The target is a cyclin-like domain-containing protein from Bilateria.

Target sequence, whose residues are cited without a prefix: MEKKKPKLSWPCWYYDKADLKKTPSLADGVPAETEARYRREGPRFIFDMGTRLGLHHDTIATAIVFFHRFYMFHSFKLFPRHITATCCLFLAGKVEETPKKCKDLIKVARG

Starting antibody Fv, with heavy (H:) and light (L:) chains each numbered sequentially: VH: EVQLVESGGGLVQPGGSLRLSCAASGFTISSYTMDWVRQAPGKGLEWVADVEEDDGTIIYNQRFKGRFTLSVDRSKNTLYLQMNSLRAEDTAVYYCARAIKYDRALEYWGQGTLVTVSS VL: DIQMTQSPSSLSASVGDRVTITCKASQDILYELAWYQQKPGKAPKLLIYSVYSLQTGVPSRFSGSGSGTDFTLTISSLQPEDFATYYCQQGFSSLLTFGQGTKVEIK

The predicted pose of the binder on its target:
Amino acid sequence: MEKKKPKLSWPCWYYDKADLKKTPSLADGVPAETEARYRREGPRFIFDMGTRLGLHHDTIATAIVFFHRFYMFHSFKLFPRHITATCCLFLAGKVEETPKKCKDLIKVARG
Amino acid sequence: EVQLVESGGGLVQPGGSLRLSCAASGFTISSYTMDWVRQAPGKGLEWVADVEEDDGTIIYNQRFKGRFTLSVDRSKNTLYLQMNSLRAEDTAVYYCARAIKYDRALEYWGQGTLVTVSS
Amino acid sequence: DIQMTQSPSSLSASVGDRVTITCKASQDILYELAWYQQKPGKAPKLLIYSVYSLQTGVPSRFSGSGSGTDFTLTISSLQPEDFATYYCQQGFSSLLTFGQGTKVEIK
Repeated sequence: MEKKKPKLSWPCWYYDKADLKKTPSLADGVPAETEARYRREGPRFIFDMGTRLGLHHDTIATAIVFFHRFYMFHSFKLFPRHITATCCLFLAGKVEETPKKCKDLIKVARG
Repeated sequence: EVQLVESGGGLVQPGGSLRLSCAASGFTISSYTMDWVRQAPGKGLEWVADVEEDDGTIIYNQRFKGRFTLSVDRSKNTLYLQMNSLRAEDTAVYYCARAIKYDRALEYWGQGTLVTVSS
Repeated sequence: DIQMTQSPSSLSASVGDRVTITCKASQDILYELAWYQQKPGKAPKLLIYSVYSLQTGVPSRFSGSGSGTDFTLTISSLQPEDFATYYCQQGFSSLLTFGQGTKVEIK
């Protein structure tokens, strides 16, 4: 069990408004307000899916950190937000040792 | 059963005001993005505004230049559209709609309420 | 603003025909495209969202395709109840916009 929340090891703790003005999604032509919407929707999707799967709060939180970190380096144009969110939950389950079968994750995400 | 029922439409003179209501049942209104969409007689669909699920962010179609105000009364599970300084071109059927979770596609629609702006 | 242009504006077809309606976006909207059916005097009904996803209760003869700026709604075998006007809609930008509509008339 991880003793500390990922935020202590997360180098982007201090992302500010300037960092959000230089994202790969903005460079790809995703409007700022659209990217902001996606960044709100991702965590909501992860929380909803993780809760329905019965995952630990720590696993859900880790997946949300993975989602935000991923899109500081990758564009929403190239990586569909719902697929990335599902992968983040899968990866967080491996890290927090609360793994779920891909079938279960896909079923919840689709429904 | 999800239901959306619009009301408050009617005949109004130019420059007047109306408040439209959309009573929701079968779901919690603040848990979904909710939209107003209008359709002038014989014309296509025009988006008016929405309120985003959970955090309540509201976005307006700028064509209405601040004349329309969207609000939610969570205790009554009701969406409102306050329309001020009405013009003849605002004559339309006004629909309330609920978006799919995490999408902006509109999966449930009310039957609409007619607003007629005429002298 | 993202403009959505549908073609044709109207068409007539016979029961059993394959019908294709196109929708072009003025800029890349990724997969944020939906299709609606509207019958006279009724509210629109969602058919397809996210380009390909069939809404619950919609017959499988409806399908969507495309990406980026060019999108297509296909009715594989037109039925009498498919007489209606069809709209595409993008949800990519903050301003939601619809195509102007395509009226499908049954011969």

Every structure and every verdict on binding here comes from computation, not from experiment.

What happens with H:R104->S/L:L30->G, in CDR-H3 and CDR-L1?

The pair is predicted to be helpful. H:R104 lies against the target's R37, putting like charges together, while serine makes no lasting contact. L:L30 packs against K77, which glycine only grazes. The pose shifts: H:E53 gains a salt bridge to R44 and H:D54 to R40, while H:E52 loses its bridge to R44 and H:D55 to both. Relief of repulsion is a plausible cause, though neither mutation is tested alone. This variant becomes the parent.

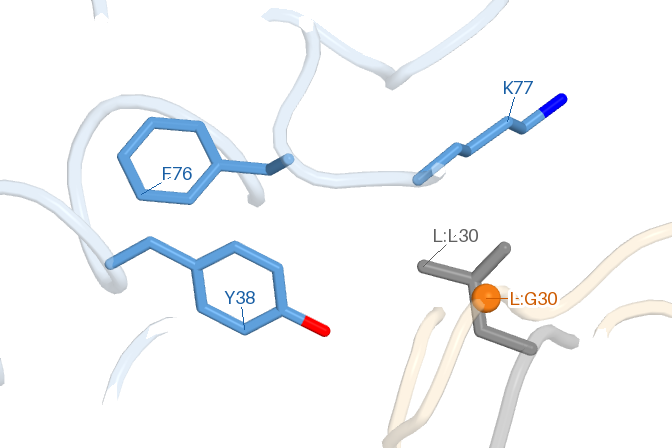
L:L30->G beside Y38, F76 and K77, with the old side chain gray, the new one orange and target residues blue. Only one of the repeated predictions is pictured each time, with dashes for its possible hydrogen bonds; the discussion ignores those that don't recur across predictions.

How does L:F92->T fare in CDR-L3?

It is predicted to be very damaging. The phenylalanine rests on V30, P31, T34 and K77, and its backbone hydrogen-bonds to T34 and R37. With threonine, the antibody cannot be placed reliably on the target. A small polar side chain probably cannot cover this patch as the ring does.

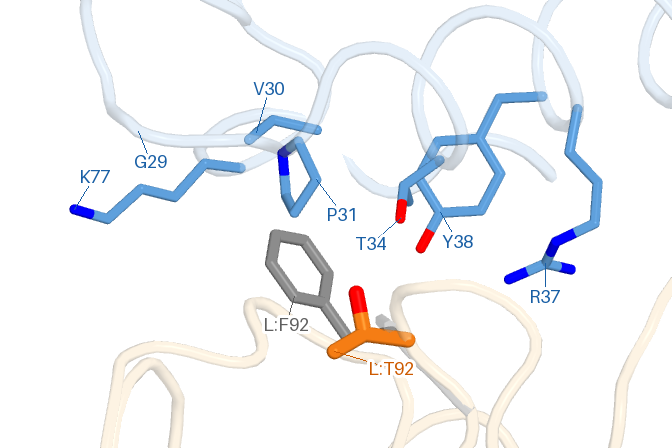
L:F92->T near the target's V30, P31, T34 and K77.

What does L:L54->P do in CDR-L2?

It is predicted to be harmless, with no clear gain. Neither residue keeps a contact with the target, which may explain why a rigid proline is accommodated. L:Y31 does lose its packing on K77 and L78, at no evident cost. The parent keeps leucine.

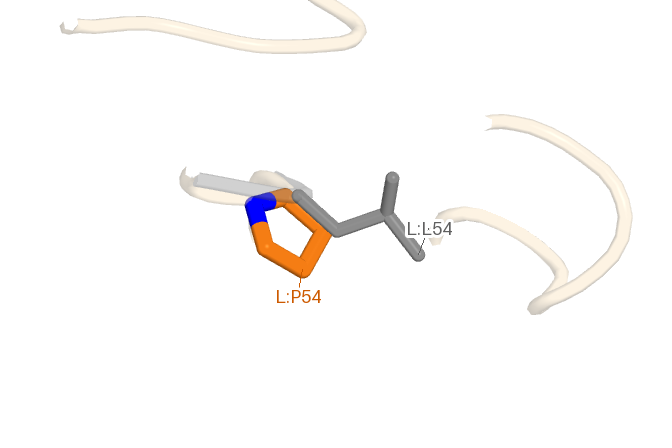
L:L54->P, with no target residue near enough to draw.

And H:D103->S, in CDR-H3?

This mutation is expected to hurt. Aspartate forms a salt bridge with R81 and packs against H82, whereas serine only brushes E41 and R81. The L:E32 bridge to R37 and the packing of H:E53 on R44 also disappear. A neutral hydroxyl seems a poor substitute for a charge facing R81, and aspartate stays.

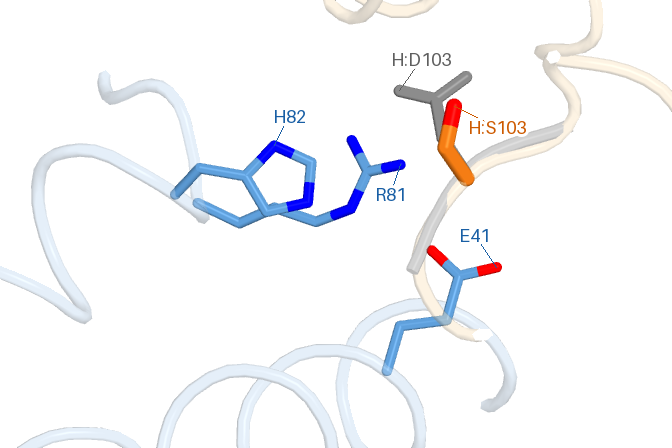
H:D103->S among the target's E41, R81 and H82.

What follows from L:Y31->G in CDR-L1?

The predicted effect is negative. Tyrosine lies across K77, L78 and P80 in a target loop, and glycine has no side chain to reach them. H:E52 and H:D55 regain bridges to R44, but H:D54 lets go of R40 and L:S50 loses its hydrogen bond to H82. Lost packing and a more flexible CDR may both contribute. Tyrosine is retained.

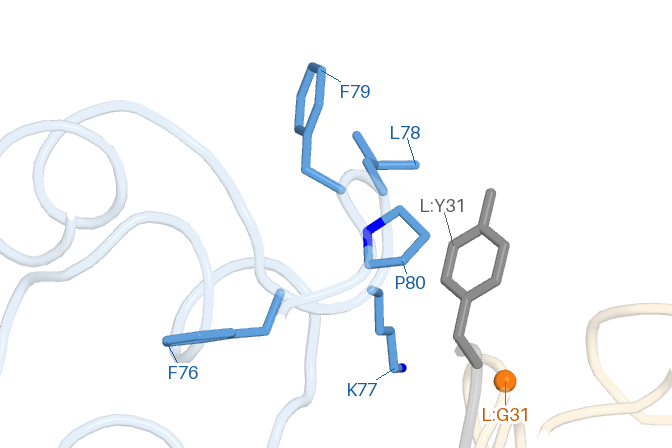
L:Y31->G along the target loop from F76 to P80.

How does the interface respond to H:K101->W in CDR-H3?

The mutation is predicted to be advantageous. Lysine hardly reaches E41 and R44, but tryptophan packs on R44 and F47 and makes a backbone hydrogen bond to R44. Its broad ring likely suits the flat faces of arginine and phenylalanine, and it removes a positive charge near R44. Although the H:D54 bridge to R44 and the L:F92 backbone bond to R37 are lost, this is the new parent.

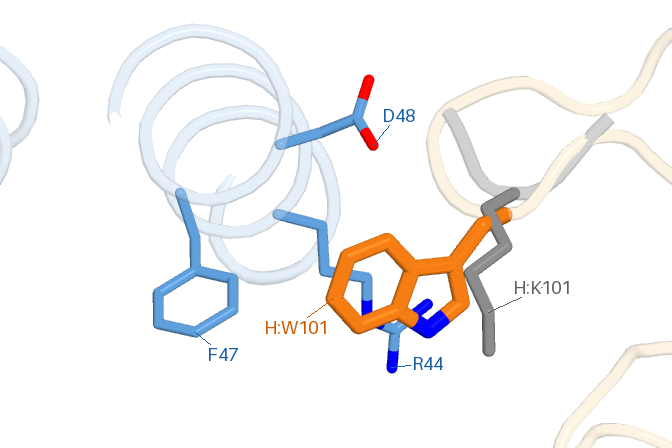
H:K101->W with the target's R44, F47 and D48.

What about H:D103->N/L:G91->Q, in CDR-H3 and CDR-L3?

The calculation strongly disfavors it. Asparagine resembles aspartate in shape but lacks its charge, and the R81 bridge and H82 packing fade to glancing contacts. Glutamine preserves glycine's backbone hydrogen bond to R37. H:S104 and L:F92 gain bonds to R37, while H:Y102 leaves E41 and L:S50 leaves H82. Charge loss would fit the H:D103->S result, but glutamine may share the blame. Neither is kept.

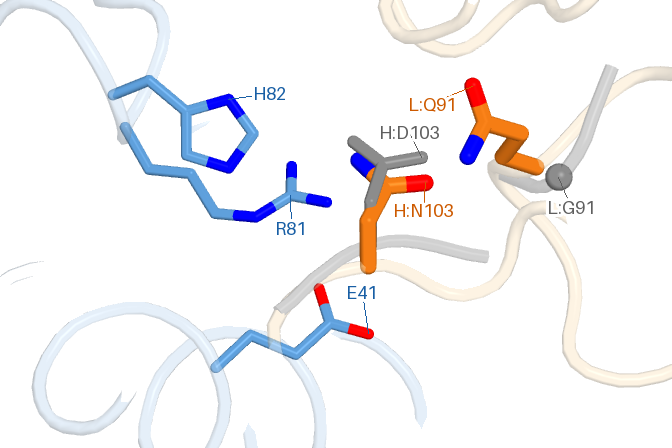
The variant H:D103->N/L:G91->Q, with the target's E41, R81 and H82.

What is the effect of L:G91->N in CDR-L3?

It is predicted to be tolerated, about level with the parent. The backbone bond to R37 survives, as it needs no particular side chain. H:S104 gains a hydrogen bond to R37, and H:Y102 loses packing on E41 and H82. There appears to be room for a modest neutral residue, but glycine remains.

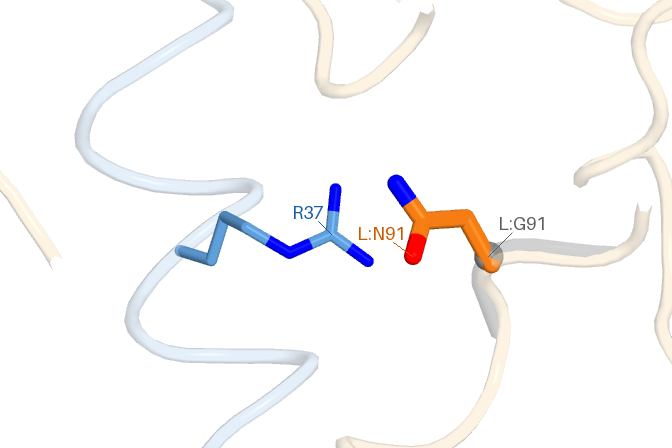
L:G91->N next to the target's R37.

Where does L:F92->D, in CDR-L3, lead?

It is expected to hurt badly and is dropped. The parent's ring covers V30, P31, T34 and K77, with a backbone bond to T34, while the variant has no dependable modelled pose. Despite the nearby lysine, this patch seems to call for nonpolar surface more than for negative charge.

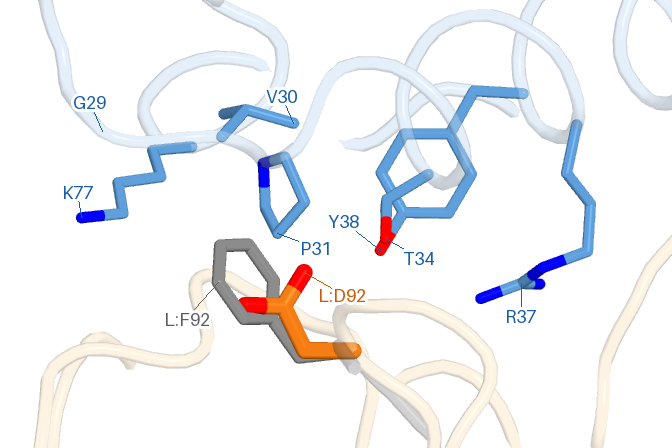
L:F92->D laid onto the parent's pose, near the target's V30, P31, T34 and K77.

How does H:W101->K/L:F92->L, in CDR-H3 and CDR-L3, compare with the parent?

The predicted effect is strongly negative. Lysine gives up tryptophan's contacts with R44 and F47 and merely skims D48. Leucine keeps P31, K77 and the backbone bond to T34, but no longer packs on V30 or T34. Elsewhere, H:Y102 gains hydrogen bonds to D48 and R81, yet H:D103 loses its R81 bridge. Undoing H:K101->W presumably explains part of the decline, and leucine's smaller surface may add to it. Both aromatics stay.

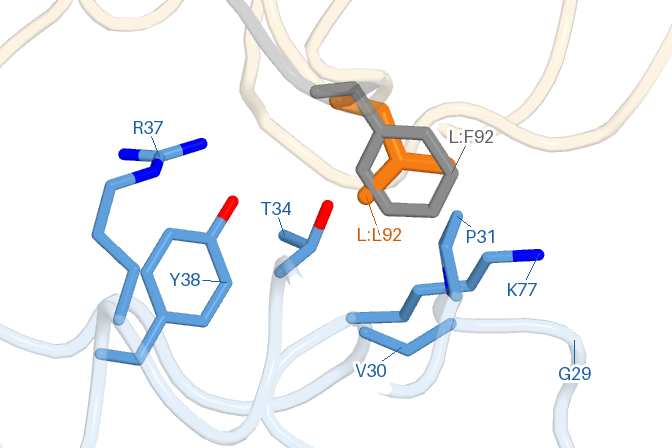
L:F92->L beside the target's V30, P31, T34 and K77.

What comes of H:D103->G/L:D28->E, in CDR-H3 and CDR-L1?

This pair is predicted to be very harmful and is set aside. In the parent, H:D103 engages R81 and H82, and L:D28 rests on K77. The variant yields no trustworthy pose to compare. Glycine removes a charge and loosens the loop, making it a likelier culprit than the conservative glutamate, though their effects are not separated.

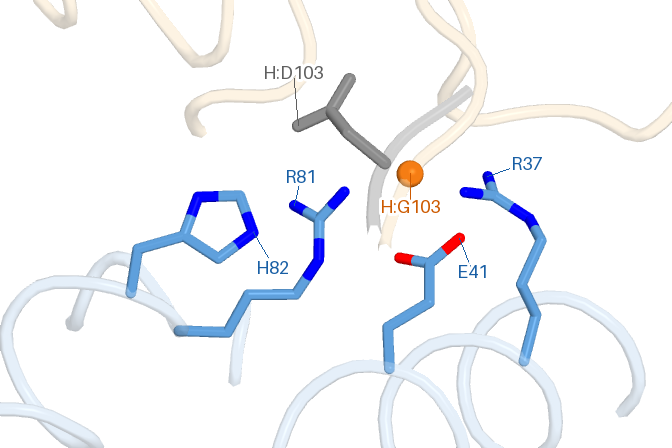
H:D103->G laid onto the parent's pose, with the target's R37, E41, R81 and H82.

What if the parent takes L:G30->D/L:G91->K, in CDR-L1 and CDR-L3?

The variant is disfavored by the calculation. Aspartate turns a faint contact with K77 into packing and a salt bridge. Lysine keeps the backbone bond to R37 but brings its positive charge close to R81. L:S94 gains a hydrogen bond to E33, while losses include the L:E32 bond to Y38 and L:D28 packing on K77. Repulsion may outweigh the new bridge, although the pair cannot establish that. Both glycines remain.

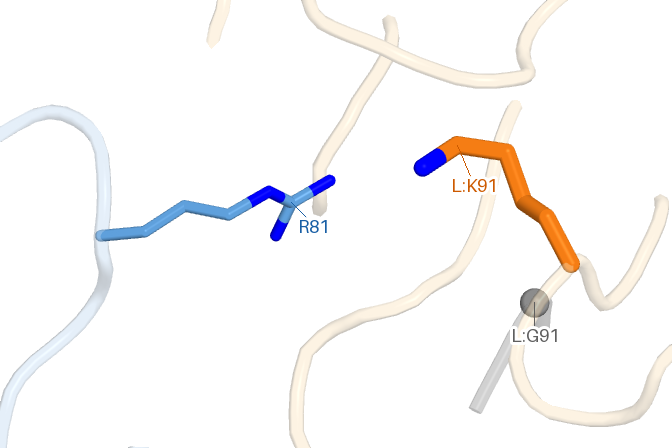
L:G91->K near the target's R81.

How does L:E32->L play out in CDR-L1?

It is predicted to be severely damaging. Glutamate bridges R37 and R81, and both hydrogen-bonds to and packs against Y38. With leucine, no convincing pose emerges. Leucine is similar in size but can form neither salt bridges nor side-chain hydrogen bonds, so this site probably depends on the carboxylate. The parent stands.

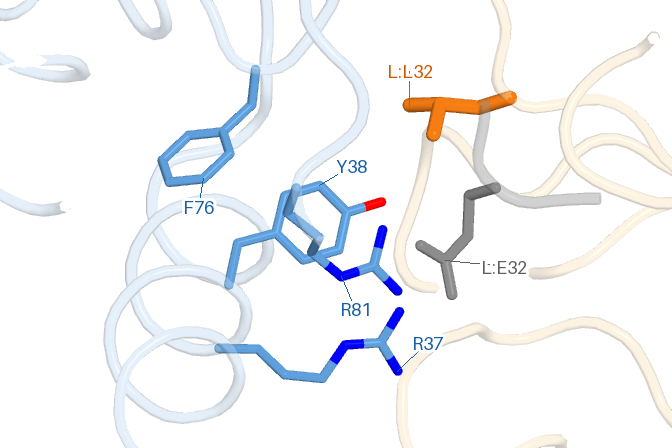
L:E32->L among the target's R37, Y38, F76 and R81.

What does H:I100->L/L:S53->N do, in CDR-H3 and CDR-L2?

It is expected to help, and becomes the parent. Neither isoleucine nor leucine at H:100 holds a target contact, while asparagine just reaches H82, where serine had no steady partner. H:E53 gains a bridge to R40, and L:S50 moves its hydrogen bond from H82 to R81. However, H:D103 approaches the like-charged E41 and H:Y102 loses packing on H82. The mutated residues' own contacts do not explain the gain, which may be indirect.

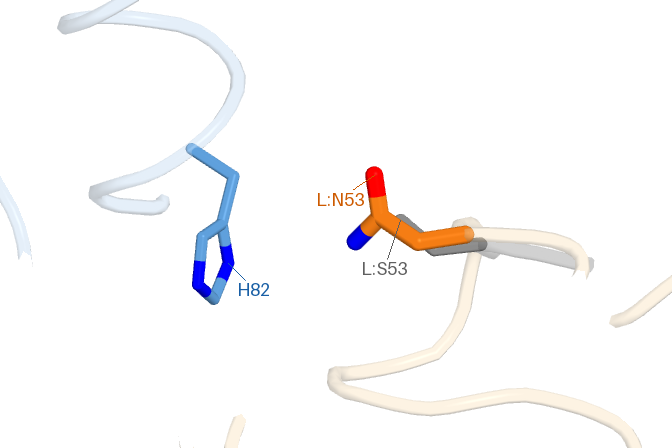
L:S53->N beside the target's H82.

And H:Y102->F/H:D103->T, side by side in CDR-H3?

The calculation heavily disfavors this variant. Tyrosine packs on E41, F45 and D48 and makes a backbone bond to H82, while aspartate bridges R81 and leans on H82. Once both are replaced, the antibody's placement becomes uncertain. Losing the acid fits the other H:D103 variants, so the value of tyrosine's hydroxyl remains unknown. Neither mutation is adopted.

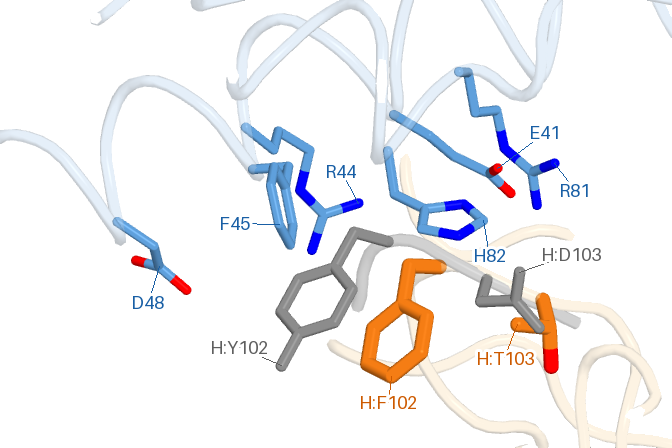
H:Y102->F/H:D103->T with the target's E41, F45, D48, R81 and H82.

How does L:F92->D, in CDR-L3, behave in the current parent?

It is again predicted to be very harmful. Phenylalanine packs on V30, P31 and K77 and bonds to T34 through its backbone, whereas aspartate only grazes T34, R37 and Y38. L:D28 also comes away from K77, and L:Y31 from K77 and L78, suggesting that the ring helps seat CDR-L1. Phenylalanine stays.

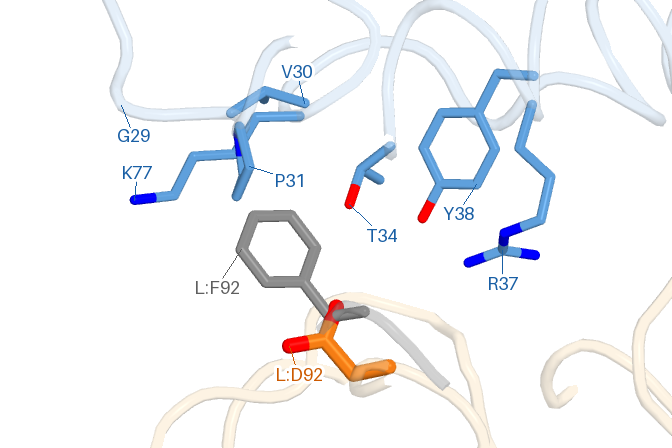
L:F92->D near the target's V30, P31, T34, R37, Y38 and K77.

Which design comes out best?

The one carrying H:I100->L/H:K101->W/H:R104->S/L:L30->G/L:S53->N is strongly favored over the start by the calculation, and its interface is modelled with confidence.

Its sequence: VH: EVQLVESGGGLVQPGGSLRLSCAASGFTISSYTMDWVRQAPGKGLEWVADVEEDDGTIIYNQRFKGRFTLSVDRSKNTLYLQMNSLRAEDTAVYYCARALWYDSALEYWGQGTLVTVSS VL: DIQMTQSPSSLSASVGDRVTITCKASQDIGYELAWYQQKPGKAPKLLIYSVYNLQTGVPSRFSGSGSGTDFTLTISSLQPEDFATYYCQQGFSSLLTFGQGTKVEIK

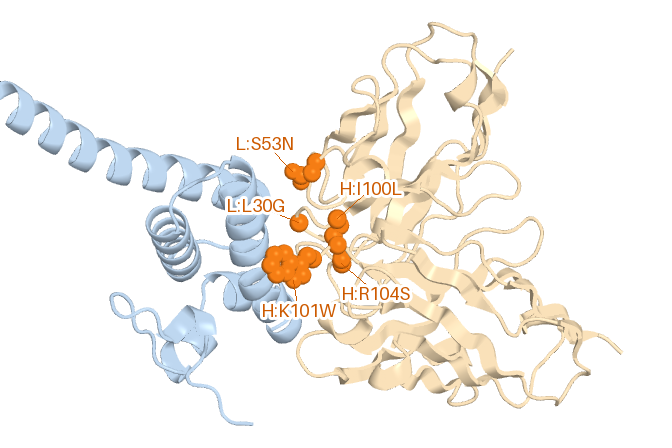
The whole final complex, with the target pale blue, the binder pale orange and side chains that differ from the start as orange spheres.

What does this target want from a binder?

The predictions favor acids facing its arginines: L:E32 at R37 and R81, H:D103 at R81, and H:E53 and H:D54 around R40 and R44, though those two are supported by modelled contacts alone. They also favor aromatic packing: L:F92 on V30, P31 and K77, L:Y31 on K77, L78 and P80, and H:W101 on R44 and F47. H:Y102 covers E41, F45 and D48 but is never changed on its own. At L:91, glycine or asparagine serves about equally.

The same predictions argue against neutralizing L:E32 or H:D103, and against trading the rings at L:31, L:92 or H:101 for smaller or charged residues. Positive charges beside R37 or R81 also look worth avoiding, although that inference rests on paired mutations.